The binder covered a largely nonpolar patch of leucine, isoleucine and methionine side chains, spread over short helices and loops in the C-terminal half of the target, a LysM domain-containing protein from Bacillota. All structures and outcomes below were computed with a structural model and remain unverified by experiment.

Target sequence: MFCIYYEIKKGDTLYSISRRYNVDIEAIIMANPYINVYNLSIGDVICLPCVPQNKYNDFTRYIVEEGDTLGSIIEKKGINLGDLMEANDIDSIMLMPGTTILLPIND

Starting minibinder, 67 residues: SLQLVQNFKVLSDVLEIKEPAAPEAARRVMRAIVRKYSAYKAQGLVSEDIRRQYVEIKRRYDRFMSQ

The two are predicted to dock like this:
Amino acid sequence: MFCIYYEIKKGDTLYSISRRYNVDIEAIIMANPYINVYNLSIGDVICLPCVPQNKYNDFTRYIVEEGDTLGSIIEKKGINLGDLMEANDIDSIMLMPGTTILLPIND
Amino acid sequence: SLQLVQNFKVLSDVLEIKEPAAPEAARRVMRAIVRKYSAYKAQGLVSEDIRRQYVEIKRRYDRFMSQ
Repeated sequence: MFCIYYEIKKGDTLYSISRRYNVDIEAIIMANPYINVYNLSIGDVICLPCVPQNKYNDFTRYIVEEGDTLGSIIEKKGINLGDLMEANDIDSIMLMPGTTILLPIND
Repeated sequence: SLQLVQNFKVLSDVLEIKEPAAPEAARRVMRAIVRKYSAYKAQGLVSEDIRRQYVEIKRRYDRFMSQ
């Protein structure tokens, strides 16, 4: 199991986090056996289990080119930053030439 | 390690992107940086060069988020 560590903010609930990140509430509970997930405090850090999420039916793999930055990729591919971040786990983003990132297909 | 340095690069890029999603993207990346940096520091694996990069990117992040 791979974790994305998420810090609880004002107004967060497990339901809002589950909906936003498309992770089952039960998976969050199972990934956090030492945290009272029914009584979360602002600043608490929880594991969001990284499970295969098929919410993107339409995406393509982009092979990072020499000199690429996130800004240059976003501009030349016509995607926005939010969609790029949603399509990728932060630990899967590597801007080293020859590596891949996922691009959502929006046009 | 390699992923920590990549996250520094990712955050540096995000701080220059002028989109409504940039603050939340920066927050996600900075959280990952803090997590890995803290783990490496606890293991004695943070070089002086890596420490300087962390301090600098954190300053840029804090300035960006305060706007």

Initially, the binder's first helix laid Val10 against target Ile93 and Leu95, and Asp13 against target Leu70. The following loop brought Ile17 and Glu19 to target Leu81, and the second helix set Ala25 against target Leu81 and Met85. Each variant was made from, and compared with, the best design so far, called the template.

The E19D variant ranked higher than the starting design. Binder Glu19 had touched target Asn80 and Leu81; the shorter Asp19 left Asn80 but kept the Leu81 contact and backbone hydrogen bond. A shorter reach may have suited the loop's spacing from the target. E19D was carried forward.

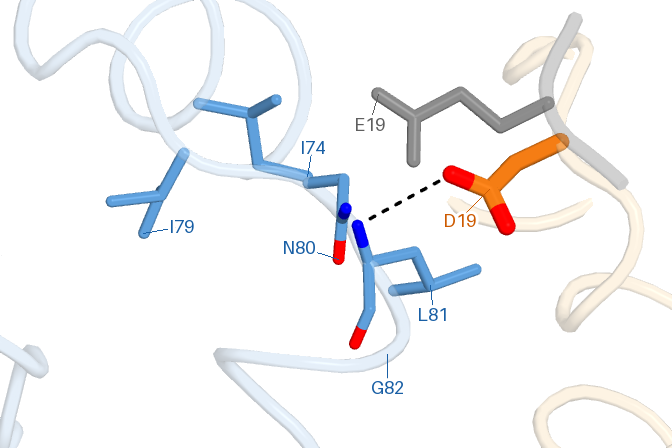
E19D beside target Asn80 and Leu81, with the old side chain gray, the new one orange and target residues blue. Throughout, dashed lines are the polar contacts of just the one model drawn; the text follows the consensus of the predictions, so the two can differ.

E24D left the ranking essentially unchanged and was not kept. Both acidic side chains rested against target Met85 from the second helix, suggesting that length mattered little here.

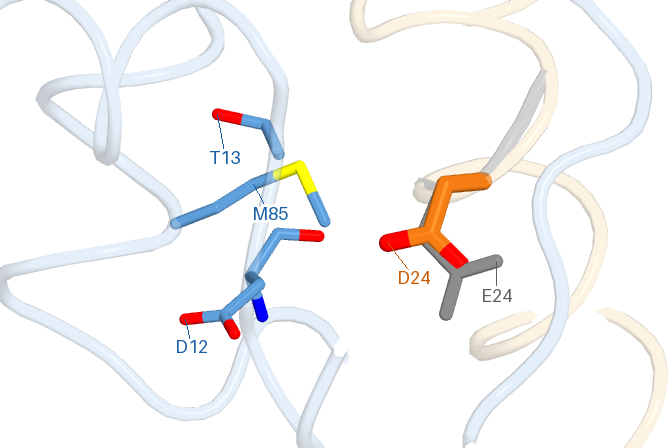
E24D near target Met85, with the old binder laid onto the new pose.

Together, K9F and V10W were predicted to destabilize the complex severely. Binder Lys9 had grazed target Leu95, while Val10 sat against Leu70, Ile93 and Leu95. The variant could not be placed reliably. Tryptophan may have overfilled the valine's site, though neither edit was tested alone.

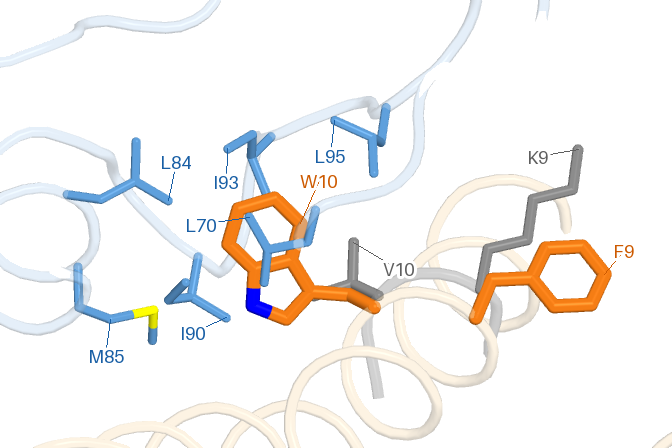
K9F and V10W with target Leu70, Ile93 and Leu95.

A25L ranked far lower. Binder Leu25 kept alanine's contacts with target Leu81 and Met85 and added Ile90. Elsewhere, binder Val10, Arg28 and Ala32 lost contacts with target Ile93, Ile90 and Asp91, respectively, while binder Arg35 and Lys36 gained polar contacts with Asp91. The extra bulk probably shifted the binder out of its close fit.

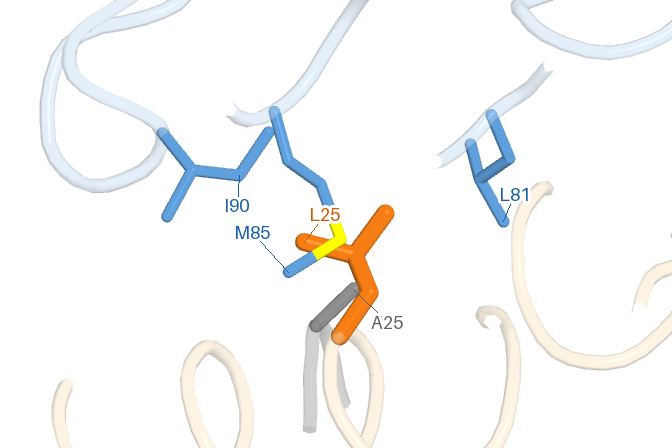
A25L with target Leu81, Met85 and Ile90.

With I17F, the binder was predicted to bind more weakly. The ring retained the loop isoleucine's contacts with target Leu70, Gly71 and Leu81 and also reached Ile74, so the contacts alone did not explain the decline.

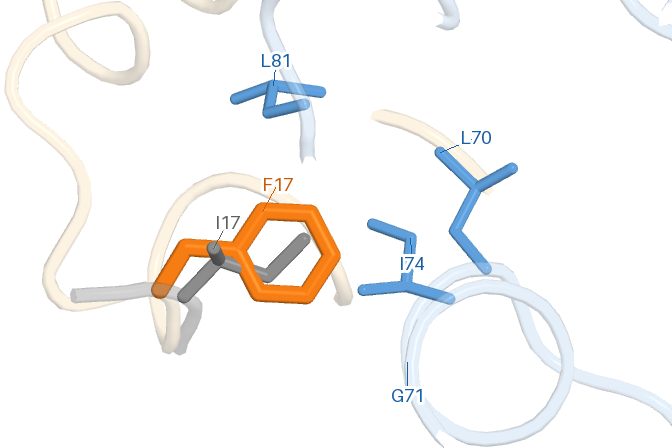
I17F among target Leu70, Gly71, Ile74 and Leu81, with the old binder laid onto the new pose.

The pair N7H and I17A was far less likely to bind, by the model. Binder Asn7 had hydrogen-bonded to the backbone of target Asp91, and Ile17 had covered target Leu70, Gly71 and Leu81. No dependable arrangement emerged, and disturbing either site could have been responsible.

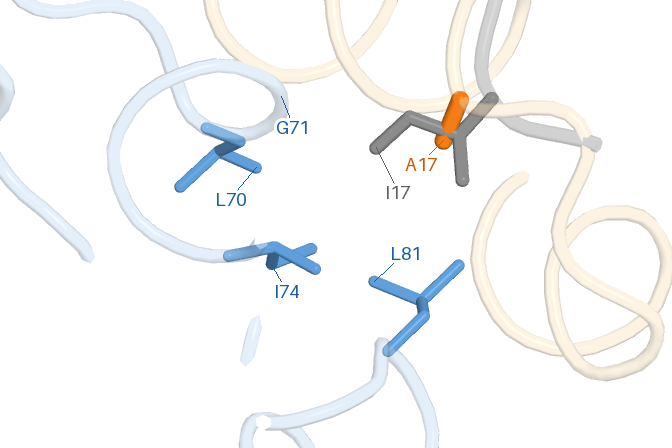
I17A near target Leu70 and Leu81, with the variant laid onto the template's pose.

Combining Q3R and L15F outperformed the template in silico. Where binder Gln3 had only brushed the target, Arg3 hydrogen-bonded to the backbone of target Ser92 and lay against Met94. Further along the first helix, neither Leu15 nor Phe15 made lasting contact with the target. The gain could not be assigned to either edit, and both joined E19D in the template.

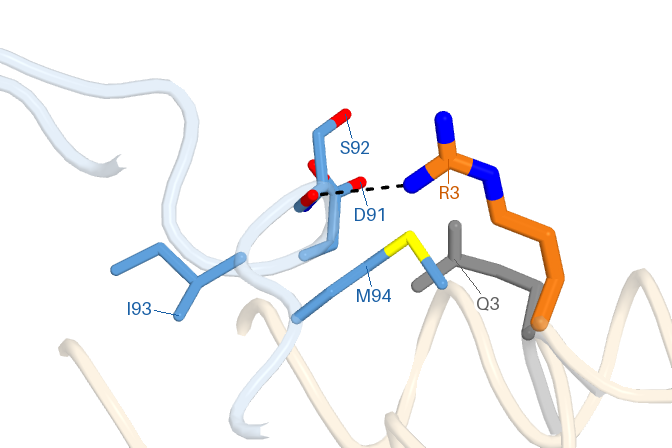
Q3R with target Asp91, Ser92, Ile93 and Met94.

R28K with A32R ranked far below this new template. In the binder's second helix, Arg28 had leaned on target Met85 and Ile90, and Ala32 on Asp91. The model found no convincing placement. Although arginine could in principle pair with Asp91, it may have lacked room at position 32; the two effects were not separated.

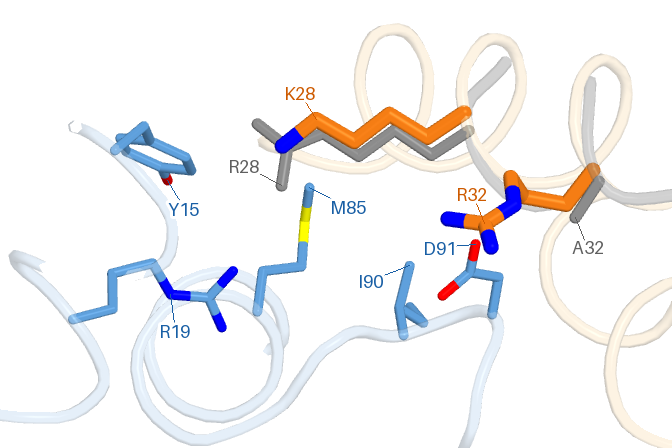
R28K and A32R near target Met85, Ile90 and Asp91, with the variant laid onto the template's pose.

I17S was predicted to destabilize the complex greatly. Binder Ile17 had spanned target Leu70, Gly71 and Leu81, whereas serine only skimmed Leu81. A small polar group presumably left this hydrophobic surface poorly covered.

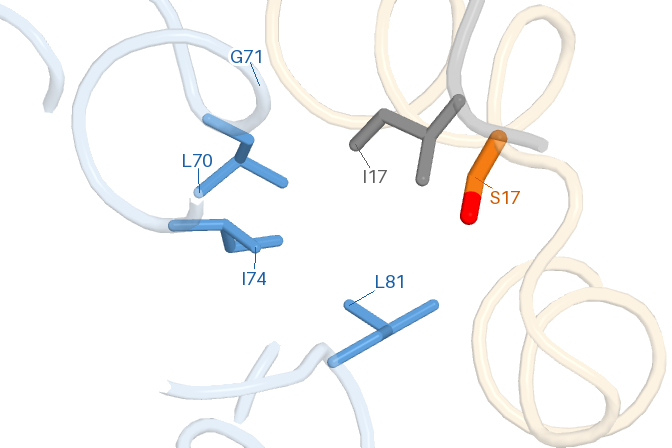
I17S with target Leu70, Gly71, Ile74 and Leu81.

The reversion D19E underperformed by a wide margin in silico. Binder Asp19 had rested on target Leu81, and with glutamate the binding geometry became uncertain. This agreed with the earlier preference for aspartate, though the contacts did not explain why a residue accommodated at the start was now so costly.

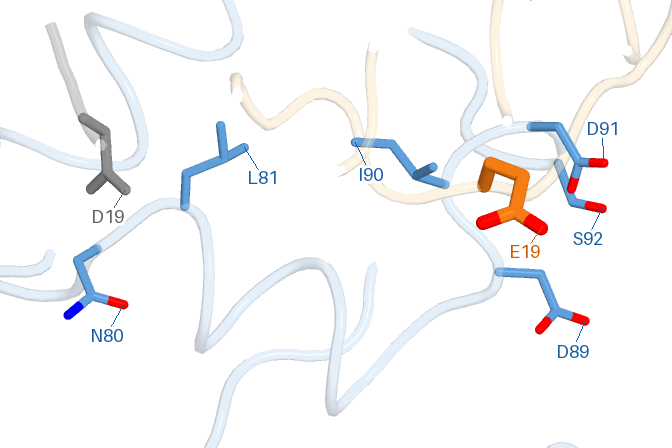
D19E near target Asn80 and Leu81, with the variant laid onto the template's pose.

A25E made binding much less likely, by the model. Binder Ala25 had nestled against target Leu81 and Met85, and the variant yielded no trustworthy complex. As with leucine, crowding was a plausible cause, here compounded by a charge facing nonpolar side chains.

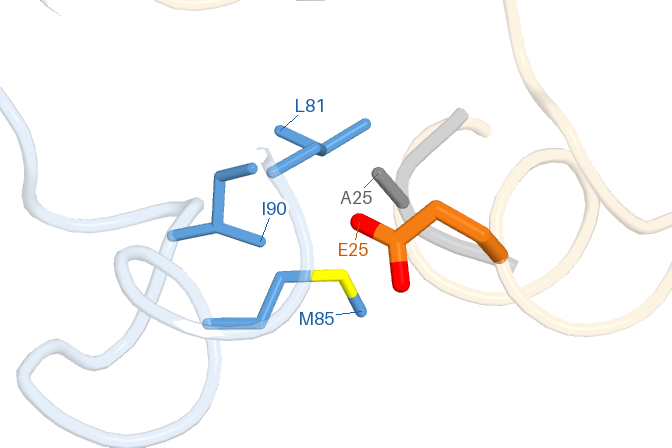
A25E near target Leu81, Met85 and Ile90, with the variant laid onto the template's pose.

For D19Q, much weaker binding was predicted. With a longer, neutral side chain replacing the aspartate beside target Leu81, the binder could not be positioned with confidence. Since glutamate had also fared poorly, lost charge was unlikely to be the whole explanation.

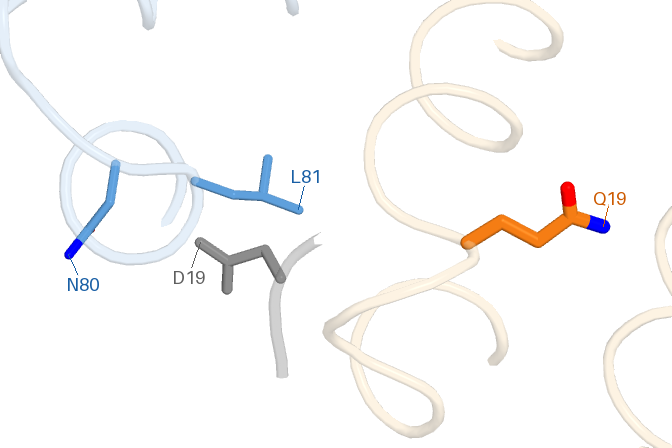
D19Q near target Asn80 and Leu81, with the variant laid onto the template's pose.

The variant carrying R3M and N7G ranked lower. Binder Met3 stayed on target Met94 but traded the hydrogen bond to Ser92 for one from its own backbone to target Glu7, and binder Leu2 gained contact with target Val45. Binder Gly7 lost asparagine's hydrogen bond to target Asp91. Glycine may also have loosened the first helix, but its effect was not isolated.

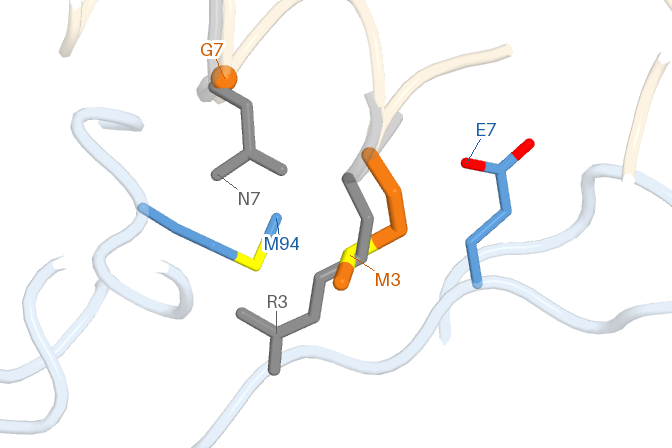
R3M and N7G with target Glu7 and Met94, the old binder laid onto the new pose.

R3K ranked about level with the template, which was retained. Unlike Arg3, binder Lys3 held no steady contact with target Ser92 or Met94, suggesting that those contacts contributed little.

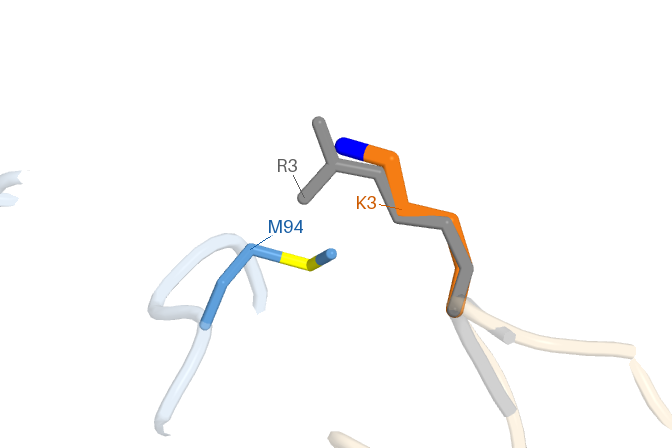
R3K near target Met94, with the old binder laid onto the new pose.

Predicted binding was about the same with R28Q, and the edit was not adopted. Binder Gln28 kept arginine's contact with target Ile90 but not Met85, so neither that contact nor the positive charge appeared essential.

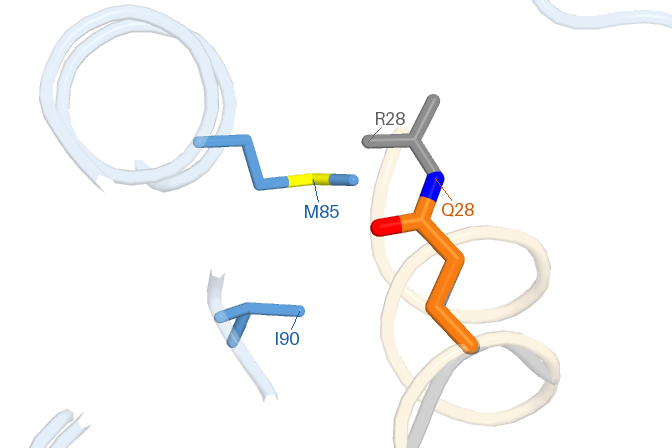
R28Q near target Met85 and Ile90, with the old binder laid onto the new pose.

D13K and A21I together were predicted to destabilize the complex strongly. Binder Asp13 had touched target Thr69 and Leu70 and hydrogen-bonded to the Leu70 backbone, while Ala21, early in the second helix, met target Leu81. The variant's placement was unreliable. Lysine's side chain cannot accept a hydrogen bond and isoleucine needs more room than alanine, so either could have contributed.

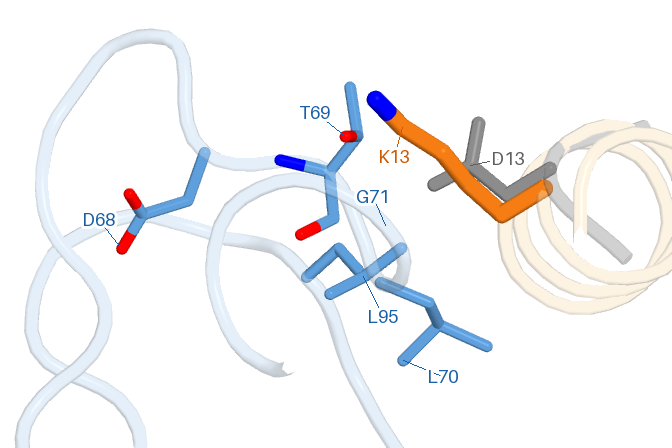
D13K near target Thr69, Leu70 and Gly71, with the variant laid onto the template's pose.

V14L with D19G underperformed in silico. In the first helix, Val14 had scarcely reached target Leu70 and Ile90, whereas Leu14 pressed against Leu70 and Leu81. Binder Gly19 lost aspartate's contact with Leu81, which may have outweighed any benefit of the added packing.

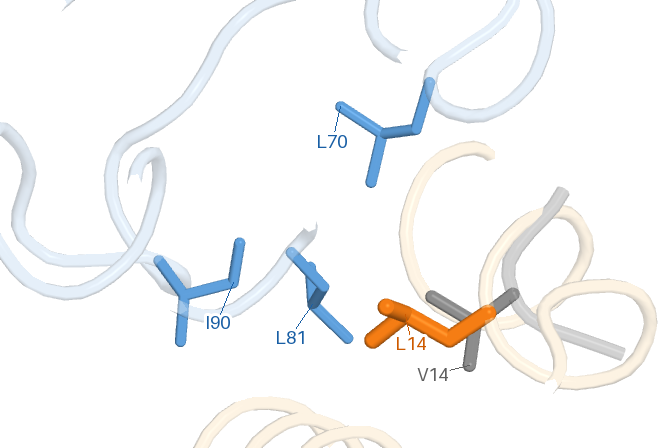
V14L with target Leu70, Leu81 and Ile90.

D19A combined with A21Y ranked far lower. Both original binder residues had bordered target Leu81, and the variant had no well-defined bound position. Removal of the carboxylate, the bulk of tyrosine, or both could have accounted for this.

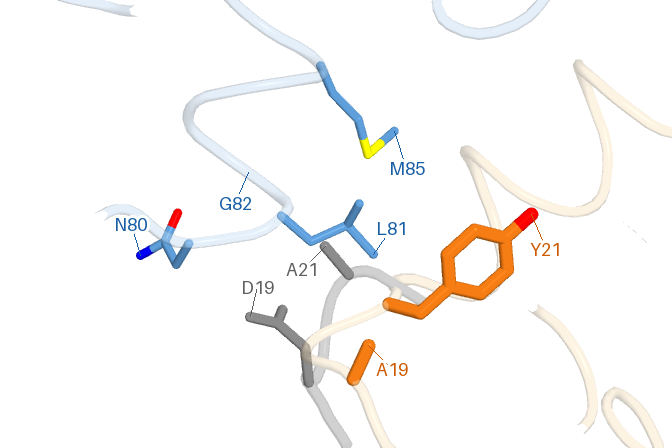
D19A and A21Y near target Asn80, Leu81 and Met85, with the variant laid onto the template's pose.

The best design overall carried Q3R, L15F and E19D. It ranked far higher than the start, and its interface was predicted with confidence.

Final sequence: SLRLVQNFKVLSDVFEIKDPAAPEAARRVMRAIVRKYSAYKAQGLVSEDIRRQYVEIKRRYDRFMSQ

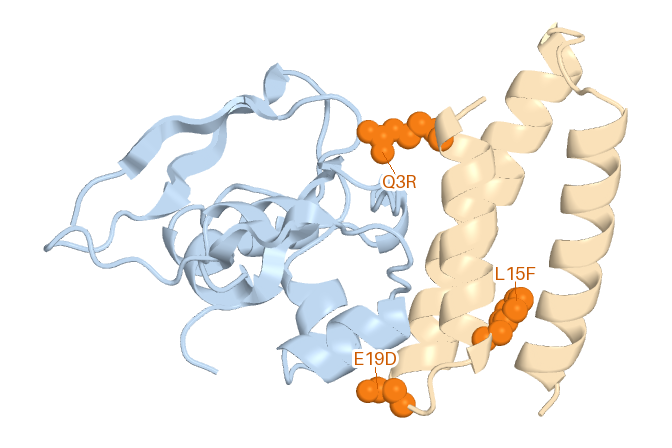
The final complex, with the target pale blue, the binder pale orange and the side chains changed by Q3R, L15F and E19D as orange spheres.

The predictions favored a close fit around target Leu70, Leu81 and Met85. Single edits gave the clearest binder preferences: isoleucine over phenylalanine or serine at position 17, the short aspartate over glutamate or glutamine at 19, and a small alanine over leucine or glutamate at 25. Paired edits suggested, less firmly, keeping compact nonpolar residues at binder positions 10, 21 and 32, and Asn7 and Asp13 for hydrogen bonds to the target backbone. Binder Arg3 and Phe15 were favored as a pair, while positions 3, 24 and 28 each tolerated another polar residue. The model disfavored adding bulk at the center of the interface, even when that created contacts, and replacing its nonpolar side chains with polar or charged ones.